The target is the P2-like prophage tail protein X from Novispirillaceae: MRTYAVDQDGIRLDRVVLDAYGTLAGAYEAVIEANPGLAGRIQALMAGDVVNLPSLPNPVQGAALPQRLFD

The starting binder is a nanobody, numbered sequentially along its chain: QVQLQESGGGLEQAGDSLRLSCAASGLTFSTSRFGWFRQAPGKEREFVAYITSINGITYYTNSVKGRFTISRDNAKNTVYLQMNSLKPEDTAVYYCARRKTYSNFIDDADPYYWGQGTQVTVSS

Folding the sequences together gives this model.
């Protein structure tokens, strides 16, 4: 399982999932289930949120991941 | 060159509080990002808390939210972990870590400089 640190307000969970896995299919539901505390904010995450990213079978390779943490 | 020295570990009872310190040298402290990780016997090292440099944004693993607080003192080049309401599950070696690169991922596989670790033992 990987951990993603949200570094600015208004980040959408579906964008985080797409960046991390390369697809929403099967991944989005898995991430929502792994992060019950985020359910009310999935359209606009907050700086300081931590997103747990479960390991999934057959993830899409080569997904573009953010390479910087905001400061 | 980069050196991180943890202190403050010890044997505690469940419900107690403890503050860990991490003295950092050999780097530009104020622009660095830091984390606390822990490794329990027989387990992989896991993320506990993380703090950014300029904004001071803090992050916590779910099992410690509301109980642990990471902070930094740029004047003293020191990072702290305040640990309240300790539980036996918190028993581990605690490592201070300084981030080498910029990334939104904060796993132990990412590039960090690591301290030597300080033991925290919480008995029931």
């Amino acid at each position: 399982m990987r951990t993603y640190a949200v570094d600015q307000d208004g980040i959408r969970l579906d964008r985080v999932v797409l960046d991390a896995y390369g697809t929403l299919a099967g991944a989005y539901e898995a991430v929502i289930e792994a992060n019950p505390g985020l359910a009310g904010r999935i359209q606009a995450l907050m700086a300081g949120d931590v997103v747990n990213l479960p390991s999934l079978p057959n993830p899409v390779q080569g997904a573009a991941l953010p390479q910087r943490l905001f400061d | 060159q980069v050196q991180l020295q943890e202190s403050g570990g010890g044997l505690e009872q469940a419900g107690d509080s403890l503050r860990l310190s991490c003295a950092a040298s050999g780097l530009t402290f104020s622009t660095s990002r830091f984390g606390w990780f822990r490794q329990a016997p027989g387990k992989e090292r896991e993320f506990v808390a993380y703090i950014t440099s300029i904004n001071g944004i803090t992050y916590y693993t779910n099992s410690v939210k509301g109980r642990f607080t990471i902070s930094r003192d740029n004047a003293k080049n020191t990072v702290y972990l305040q640990m309240n309401s300790l539980k036996p599950e918190d028993t581990a070696v605690y490592y201070c870590a300084r981030r080498k690169t910029y990334s939104n991922f904060i796993d132990d596989a990412d590039p960090y400089y690591w301290g030597q670790g300080t033991q925290v033992t919480v008995s029931s």

All structures and outcomes here are computed predictions, plausible but never measured.

Q: Is Asn55Thr+Asp107Arg predicted to make this nanobody a better or a worse binder?

A: A worse one. The binder's Asn55, in CDR2, only grazes target Phe70, while its Asp107, in CDR3, lies against target Arg2 and hydrogen-bonds to the backbone of target Thr3. The mutant has no reliable pose from which to read new contacts. Repulsion between the new arginine and target Arg2 is a plausible cause, though neither replacement is tested alone.

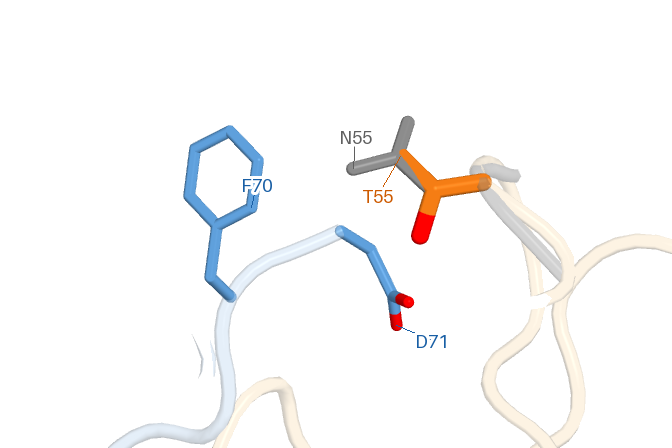
Asn55Thr is overlaid on the earlier pose, with the old side chain gray, the new one orange, and target Phe70 and Asp71 blue. Only one of the repeated predictions is pictured each time, with dashes for its possible hydrogen bonds; the discussion ignores those that don't recur across predictions.

Q: Choose one label for the predicted effect of Arg33Leu+Tyr59Trp+Tyr102Phe: beneficial, detrimental or neutral?

A: Detrimental. In the starting binder, Arg33 of CDR1 forms a salt bridge with target Asp71, and Tyr102 of CDR3 meets target Arg68. Tyr59 of CDR2 nestles among target Ala5, Val6, Gly48 and Val50, hydrogen-bonding to the Val6 backbone. The mutant cannot be placed with confidence, but leucine cannot form a salt bridge and tryptophan lacks tyrosine's hydroxyl, so either loss might matter.

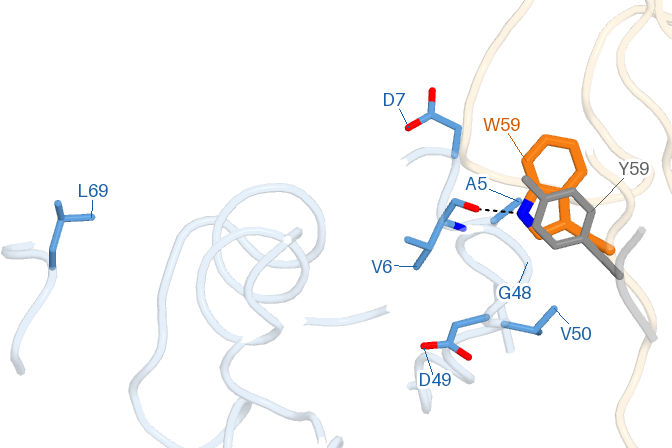
Tyr59Trp is shown with target residues including Ala5, Val6, Gly48 and Val50.

Q: True or false: with Tyr50Glu+Ile54Arg+Asp107Glu, predicted binding falls below that of the running best?

A: True, it is expected to bind less well. Beforehand, the binder's CDR2 rests Tyr50 on target Leu69 and Ile54 on target Asp71; afterwards, the pose is uncertain. Glutamate may be a poor partner for that leucine, and at binder position 107 its extra length may disturb the hydrogen bond to target Thr3.

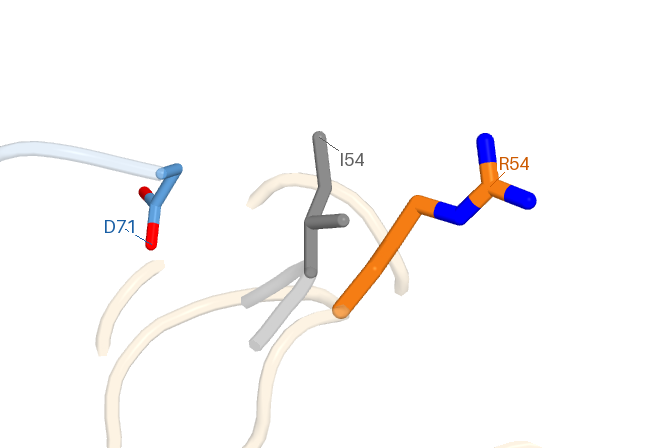
Ile54Arg is overlaid on the earlier pose beside target Asp71.

Q: Assume Thr52Gln+Thr58Ile+Asp107Asn is introduced. Is binding predicted to drop?

A: Yes, it is predicted to drop. In the binder's CDR2, Thr52 has no lasting contact and Thr58 only brushes target Gly48. Asparagine at binder position 107 keeps aspartate's shape but removes the negative charge beside target Arg2. That may be the cost, although the mutant yields no dependable structure and the other replacements could contribute.

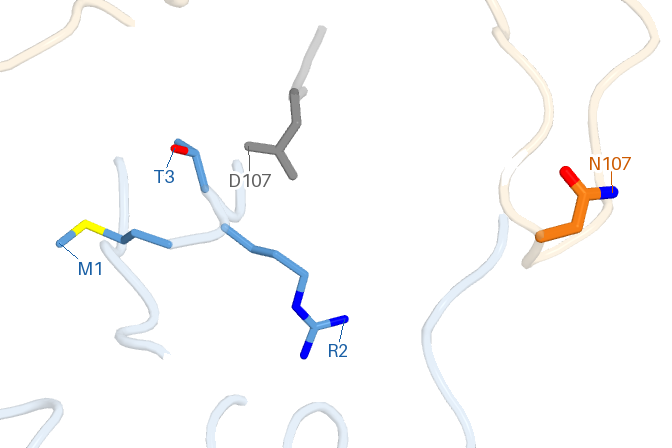
Asp107Asn is overlaid on the earlier pose near target Met1, Arg2 and Thr3.

Q: Would you expect Asn104Lys to give a better or a worse binder?

A: A worse binder, by prediction. The binder's Asn104, in CDR3, fits against target Tyr4 and Leu69, pairs backbone to backbone with target Ala5, and also hydrogen-bonds to the Ala5 backbone and to target Asp7. Lysine might seem a good partner for Asp7, yet no convincing pose emerges. Its long, charged chain probably fits badly where the backbones draw so close.

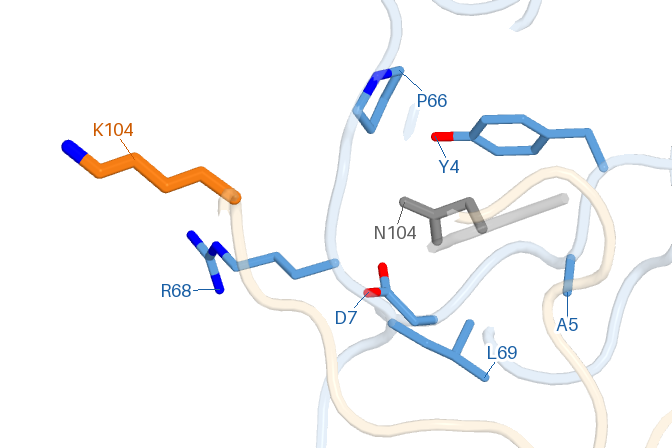
Asn104Lys is overlaid on the earlier pose among target Tyr4, Ala5, Asp7 and Leu69.

Q: Which label fits the prediction for Arg33Leu+Ile106Ser: beneficial, detrimental or neutral?

A: Detrimental. The binder's Ile106, in CDR3, shares a backbone hydrogen bond with target Thr3 and lies across target Thr3 and Ala5. Serine offers much less nonpolar surface, and leucine at binder position 33 again rules out the salt bridge to target Asp71. With the mutant's placement unresolved, both remain possible explanations.

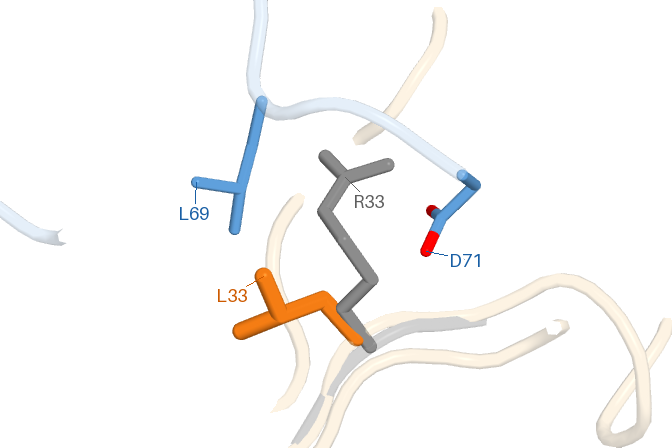
Arg33Leu is overlaid on the earlier pose beside target Leu69 and Asp71.

Q: True or false: with Thr58Arg, the nanobody is no longer expected to bind as well as the running best?

A: False; it is predicted to bind better, and becomes the running best. Like the threonine before it, this CDR2 arginine only skims target Gly48, and elsewhere binder Tyr102 stops leaning on target Arg68. These contacts do not explain the gain.

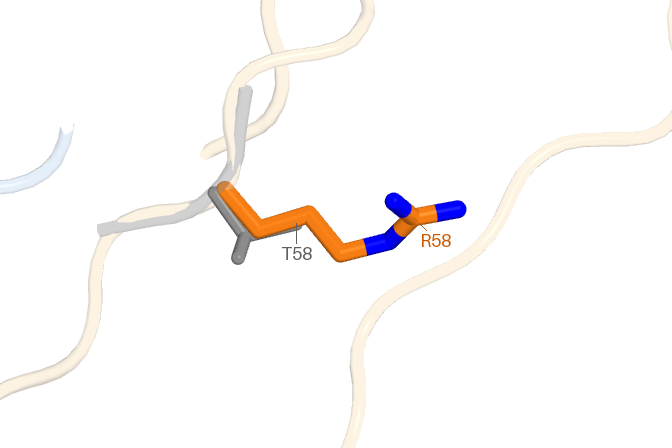
Thr58Arg is shown with no target residue near enough to draw.

Q: Suppose Arg99Lys+Asn104Pro+Phe105Tyr is added in CDR3. Is binding predicted to drop?

A: No, it is predicted to rise, and all three replacements are carried forward. Binder position 99 has no stable contact before or after. Binder Pro104 gives up asparagine's side-chain hydrogen bonds, but keeps the backbone pairing with target Ala5 and the contact with target Tyr4, and reaches target Leu65.

Binder Tyr105 still lies against target Arg2, Tyr4 and Leu53 and also touches Leu65, while binder Ala109 now meets target Arg2. Proline may stiffen the loop in a shape suited to pairing with the target's strand, but no single replacement can take the credit.

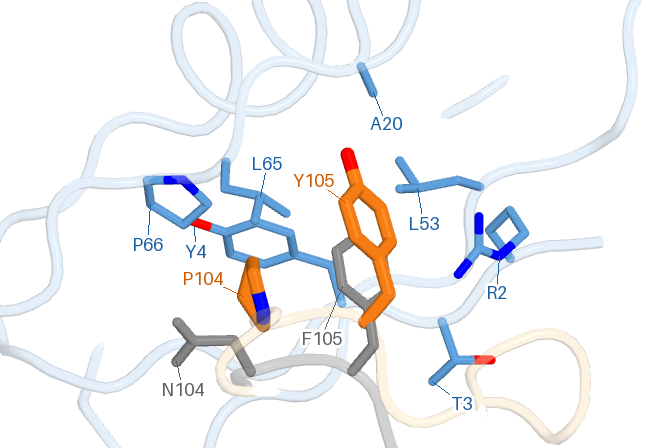
Phe105Tyr and Asn104Pro are shown with target residues including Arg2, Tyr4, Leu53 and Leu65.

Q: Does Ser103Thr make for a better or a worse predicted binder?

A: A far worse one. The binder's Ser103, in CDR3, has no persistent target contact, yet one added methyl group leaves the complex without a reliable pose. The contacts offer no explanation; perhaps a branched side chain distorts the loop just before Pro104.

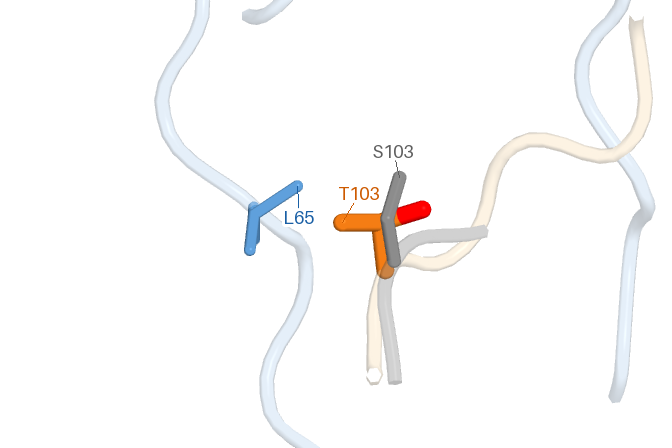
Ser103Thr is overlaid on the earlier pose near target Leu65.

Q: Is Tyr102Thr+Ser103Val+Asp107Glu computed to be beneficial, detrimental or neutral?

A: Strongly detrimental. In the running best, binder Tyr102 touches target Arg68, and binder Asp107 now forms a salt bridge with target Arg2 while holding the backbone of target Thr3. The mutant's contacts are uncertain. It loses an aromatic ring, lengthens the acid and again branches position 103, which may be enough by itself, given Ser103Thr.

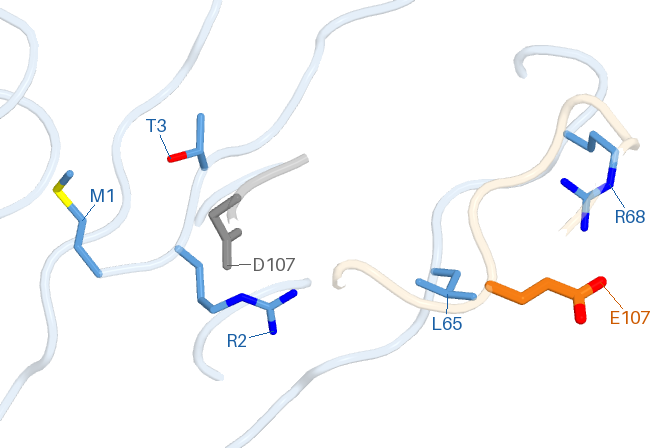
Asp107Glu is overlaid on the earlier pose with target residues including Met1, Arg2 and Thr3.

Q: True or false: Thr28Ile+Asn55Arg leaves modelled binding weaker than that of the running best?

A: False; modelled binding improves, and both replacements join the running best. Binder position 28, in CDR1, makes no regular contact either way. Where binder Asn55 only grazes target Asp7, the longer Arg55 hydrogen-bonds to its backbone, and binder Tyr102 gains a hydrogen bond to Asp7 too. This suggests that arginine's reach helps, although it is not tested alone.

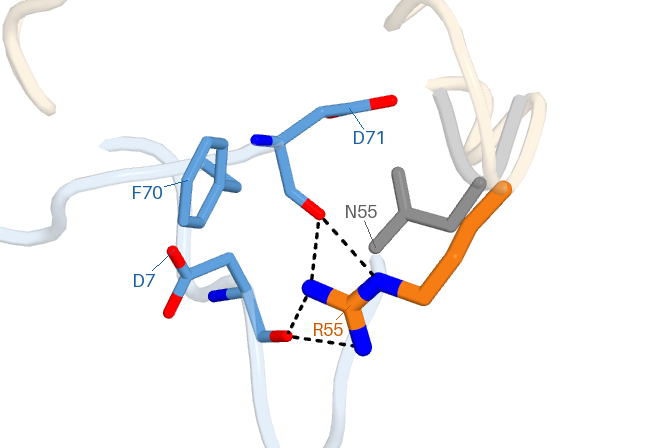
Asn55Arg is shown with target Asp7, Phe70 and Asp71.

Q: Assume Arg55Lys+Tyr59Asn+Ala109Trp is introduced. Is binding expected to drop?

A: Yes, it is predicted to drop sharply. Each replaced binder residue touches the target: Arg55 at the Asp7 backbone, Tyr59 across Ala5, Val6 and Gly48 to Val50, and Ala109 at Arg2. No trustworthy pose remains. Asparagine is probably too small to cover tyrosine's patch, and tryptophan may crowd target Arg2.

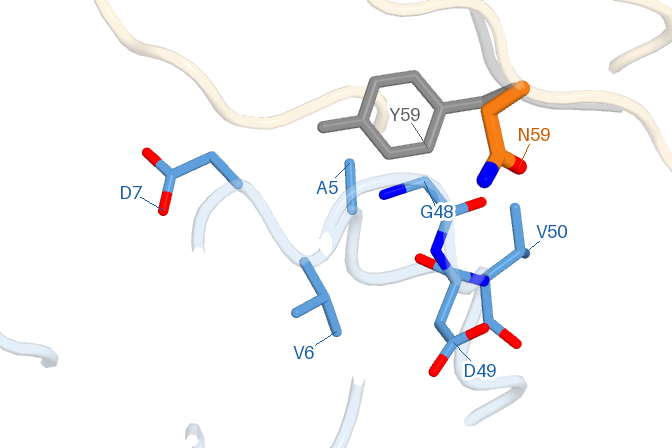
Tyr59Asn is overlaid on the earlier pose among target Ala5, Val6, Gly48 and Val50.

Q: How would you assess Arg33Lys+Ser53Thr+Ile106Tyr: a better or a worse binder?

A: A much worse binder, as computed. By now the binder's Arg33 and its CDR2 residue Ser53 have no lasting contacts, whereas its Ile106 still sits on target Thr3 and Ala5. Suspicion therefore falls on tyrosine's bulk, which could pry the paired backbones apart, but the mutant has no clear pose to confirm this.

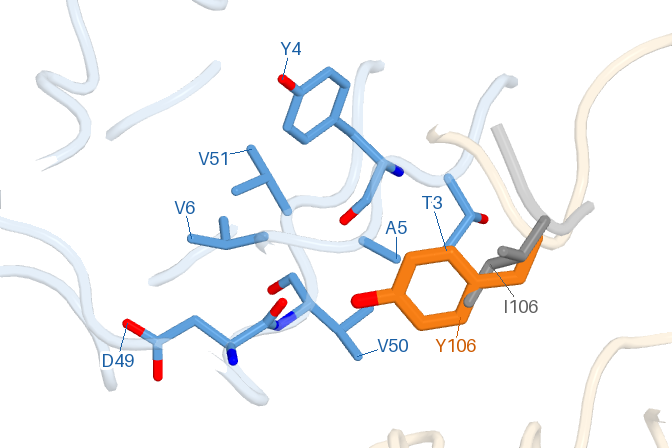
Ile106Tyr is overlaid on the earlier pose near target Thr3, Tyr4, Ala5 and Val50.

Q: Pick a label for the modelled effect of Arg55Gln+Asp107Ala: beneficial, detrimental or neutral?

A: Detrimental, by a wide margin. Alanine's side chain can supply neither the salt bridge to target Arg2 nor the hydrogen bond to target Thr3, and glutamine may fall short of the target's Asp7 backbone. Either could explain why the mutant finds no settled position.

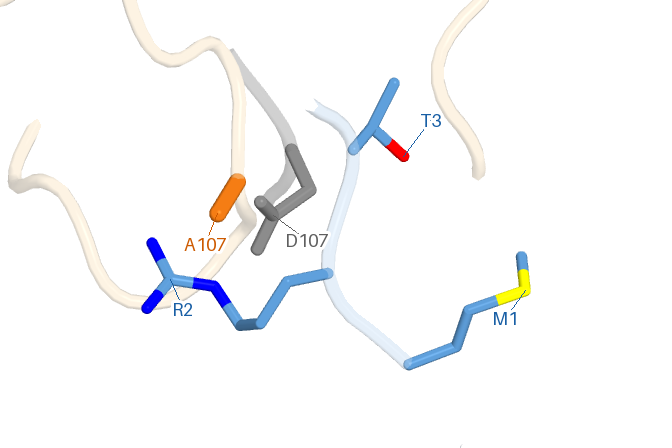
Asp107Ala is overlaid on the earlier pose beside target Met1, Arg2 and Thr3.

Q: True or false: with Tyr102Glu+Pro104Leu+Asp107Trp, the nanobody is predicted to bind less well than the running best?

A: True, and the predicted loss is large. Binder Tyr102, which hydrogen-bonds to target Asp7, becomes an acid that may repel it. Leucine removes proline's rigidity beside target Tyr4, and tryptophan removes a charged partner of target Arg2. The resulting pose is unreliable, and these effects cannot be separated.

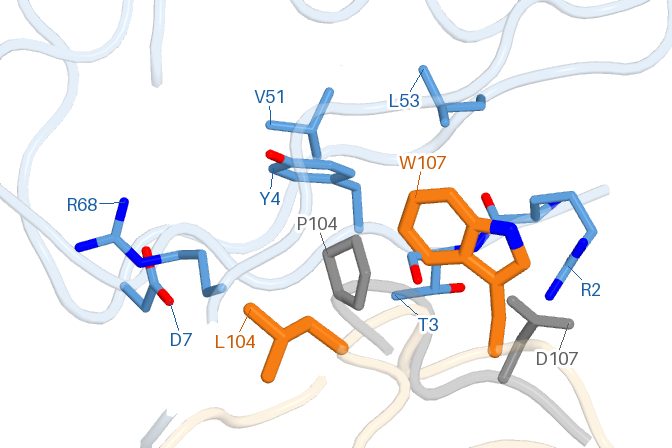
Asp107Trp and Pro104Leu are overlaid on the earlier pose with target Arg2, Thr3, Tyr4 and Asp7.

Q: Suppose Arg33Ser+Pro104His+Asp110Glu is introduced. Is binding predicted to drop?

A: No, it is predicted to stay about level, and the running best stands. Binder position 33 remains without a steady partner. Binder His104 keeps proline's contacts with target Tyr4 and Ala5 and adds a hydrogen bond to target Asp7, while Glu110 in CDR3 preserves aspartate's salt bridge to target Arg2. Elsewhere, binder Tyr105 gains a hydrogen bond to target Asp19 and binder Ile57 loses touch with target Ala47, so gains and losses may cancel.

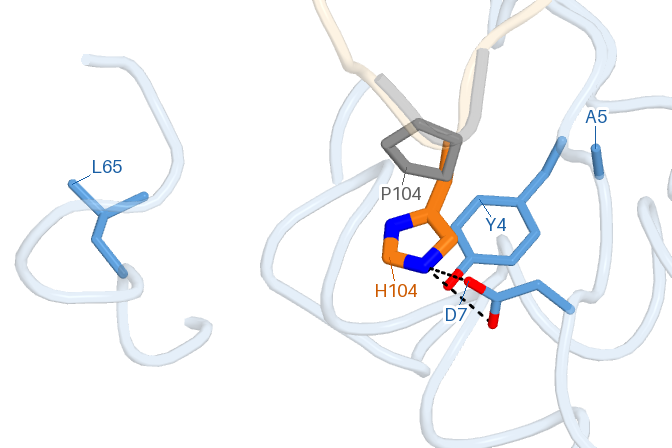
Pro104His is shown with target Tyr4, Ala5, Asp7 and Leu65.

The overall best, predicted to bind far better than the start, carries Thr28Ile+Asn55Arg+Thr58Arg+Arg99Lys+Asn104Pro+Phe105Tyr: QVQLQESGGGLEQAGDSLRLSCAASGLIFSTSRFGWFRQAPGKEREFVAYITSIRGIRYYTNSVKGRFTISRDNAKNTVYLQMNSLKPEDTAVYYCARKKTYSPYIDDADPYYWGQGTQVTVSS

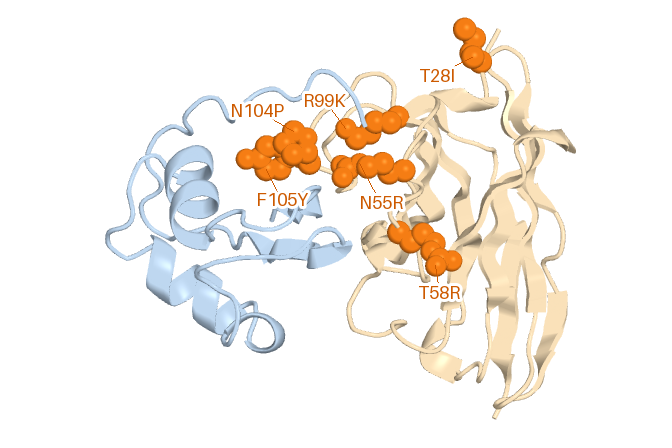
The whole final complex shows the target in pale blue and the binder in pale orange, with side chains that differ from the start as orange spheres.

The predictions favor a binder whose CDR3 runs along the target's first strand, with positions 104 and 106 pairing backbone to backbone with target Ala5 and Thr3. On the binder, they favor serine at 103, proline or perhaps histidine at 104, an aromatic ring at 105 and isoleucine at 106, with aspartate at 107 and an acid at 110 facing target Arg2. Binder Tyr59 covers the patch around target Val6 and Val50, flanked by binder Phe47 and Ile57, while binder Arg55 and Tyr102 hydrogen-bond to target Asp7. Arginine at binder position 58 is also favored, for no evident reason.

The clearest things to avoid in the binder are threonine at 103 and lysine at 104, each unfavorable on its own. Every mutant that replaces Tyr59, Tyr102, Ile106 or Asp107 is also predicted to bind worse, so these are best kept, although none is tested in isolation.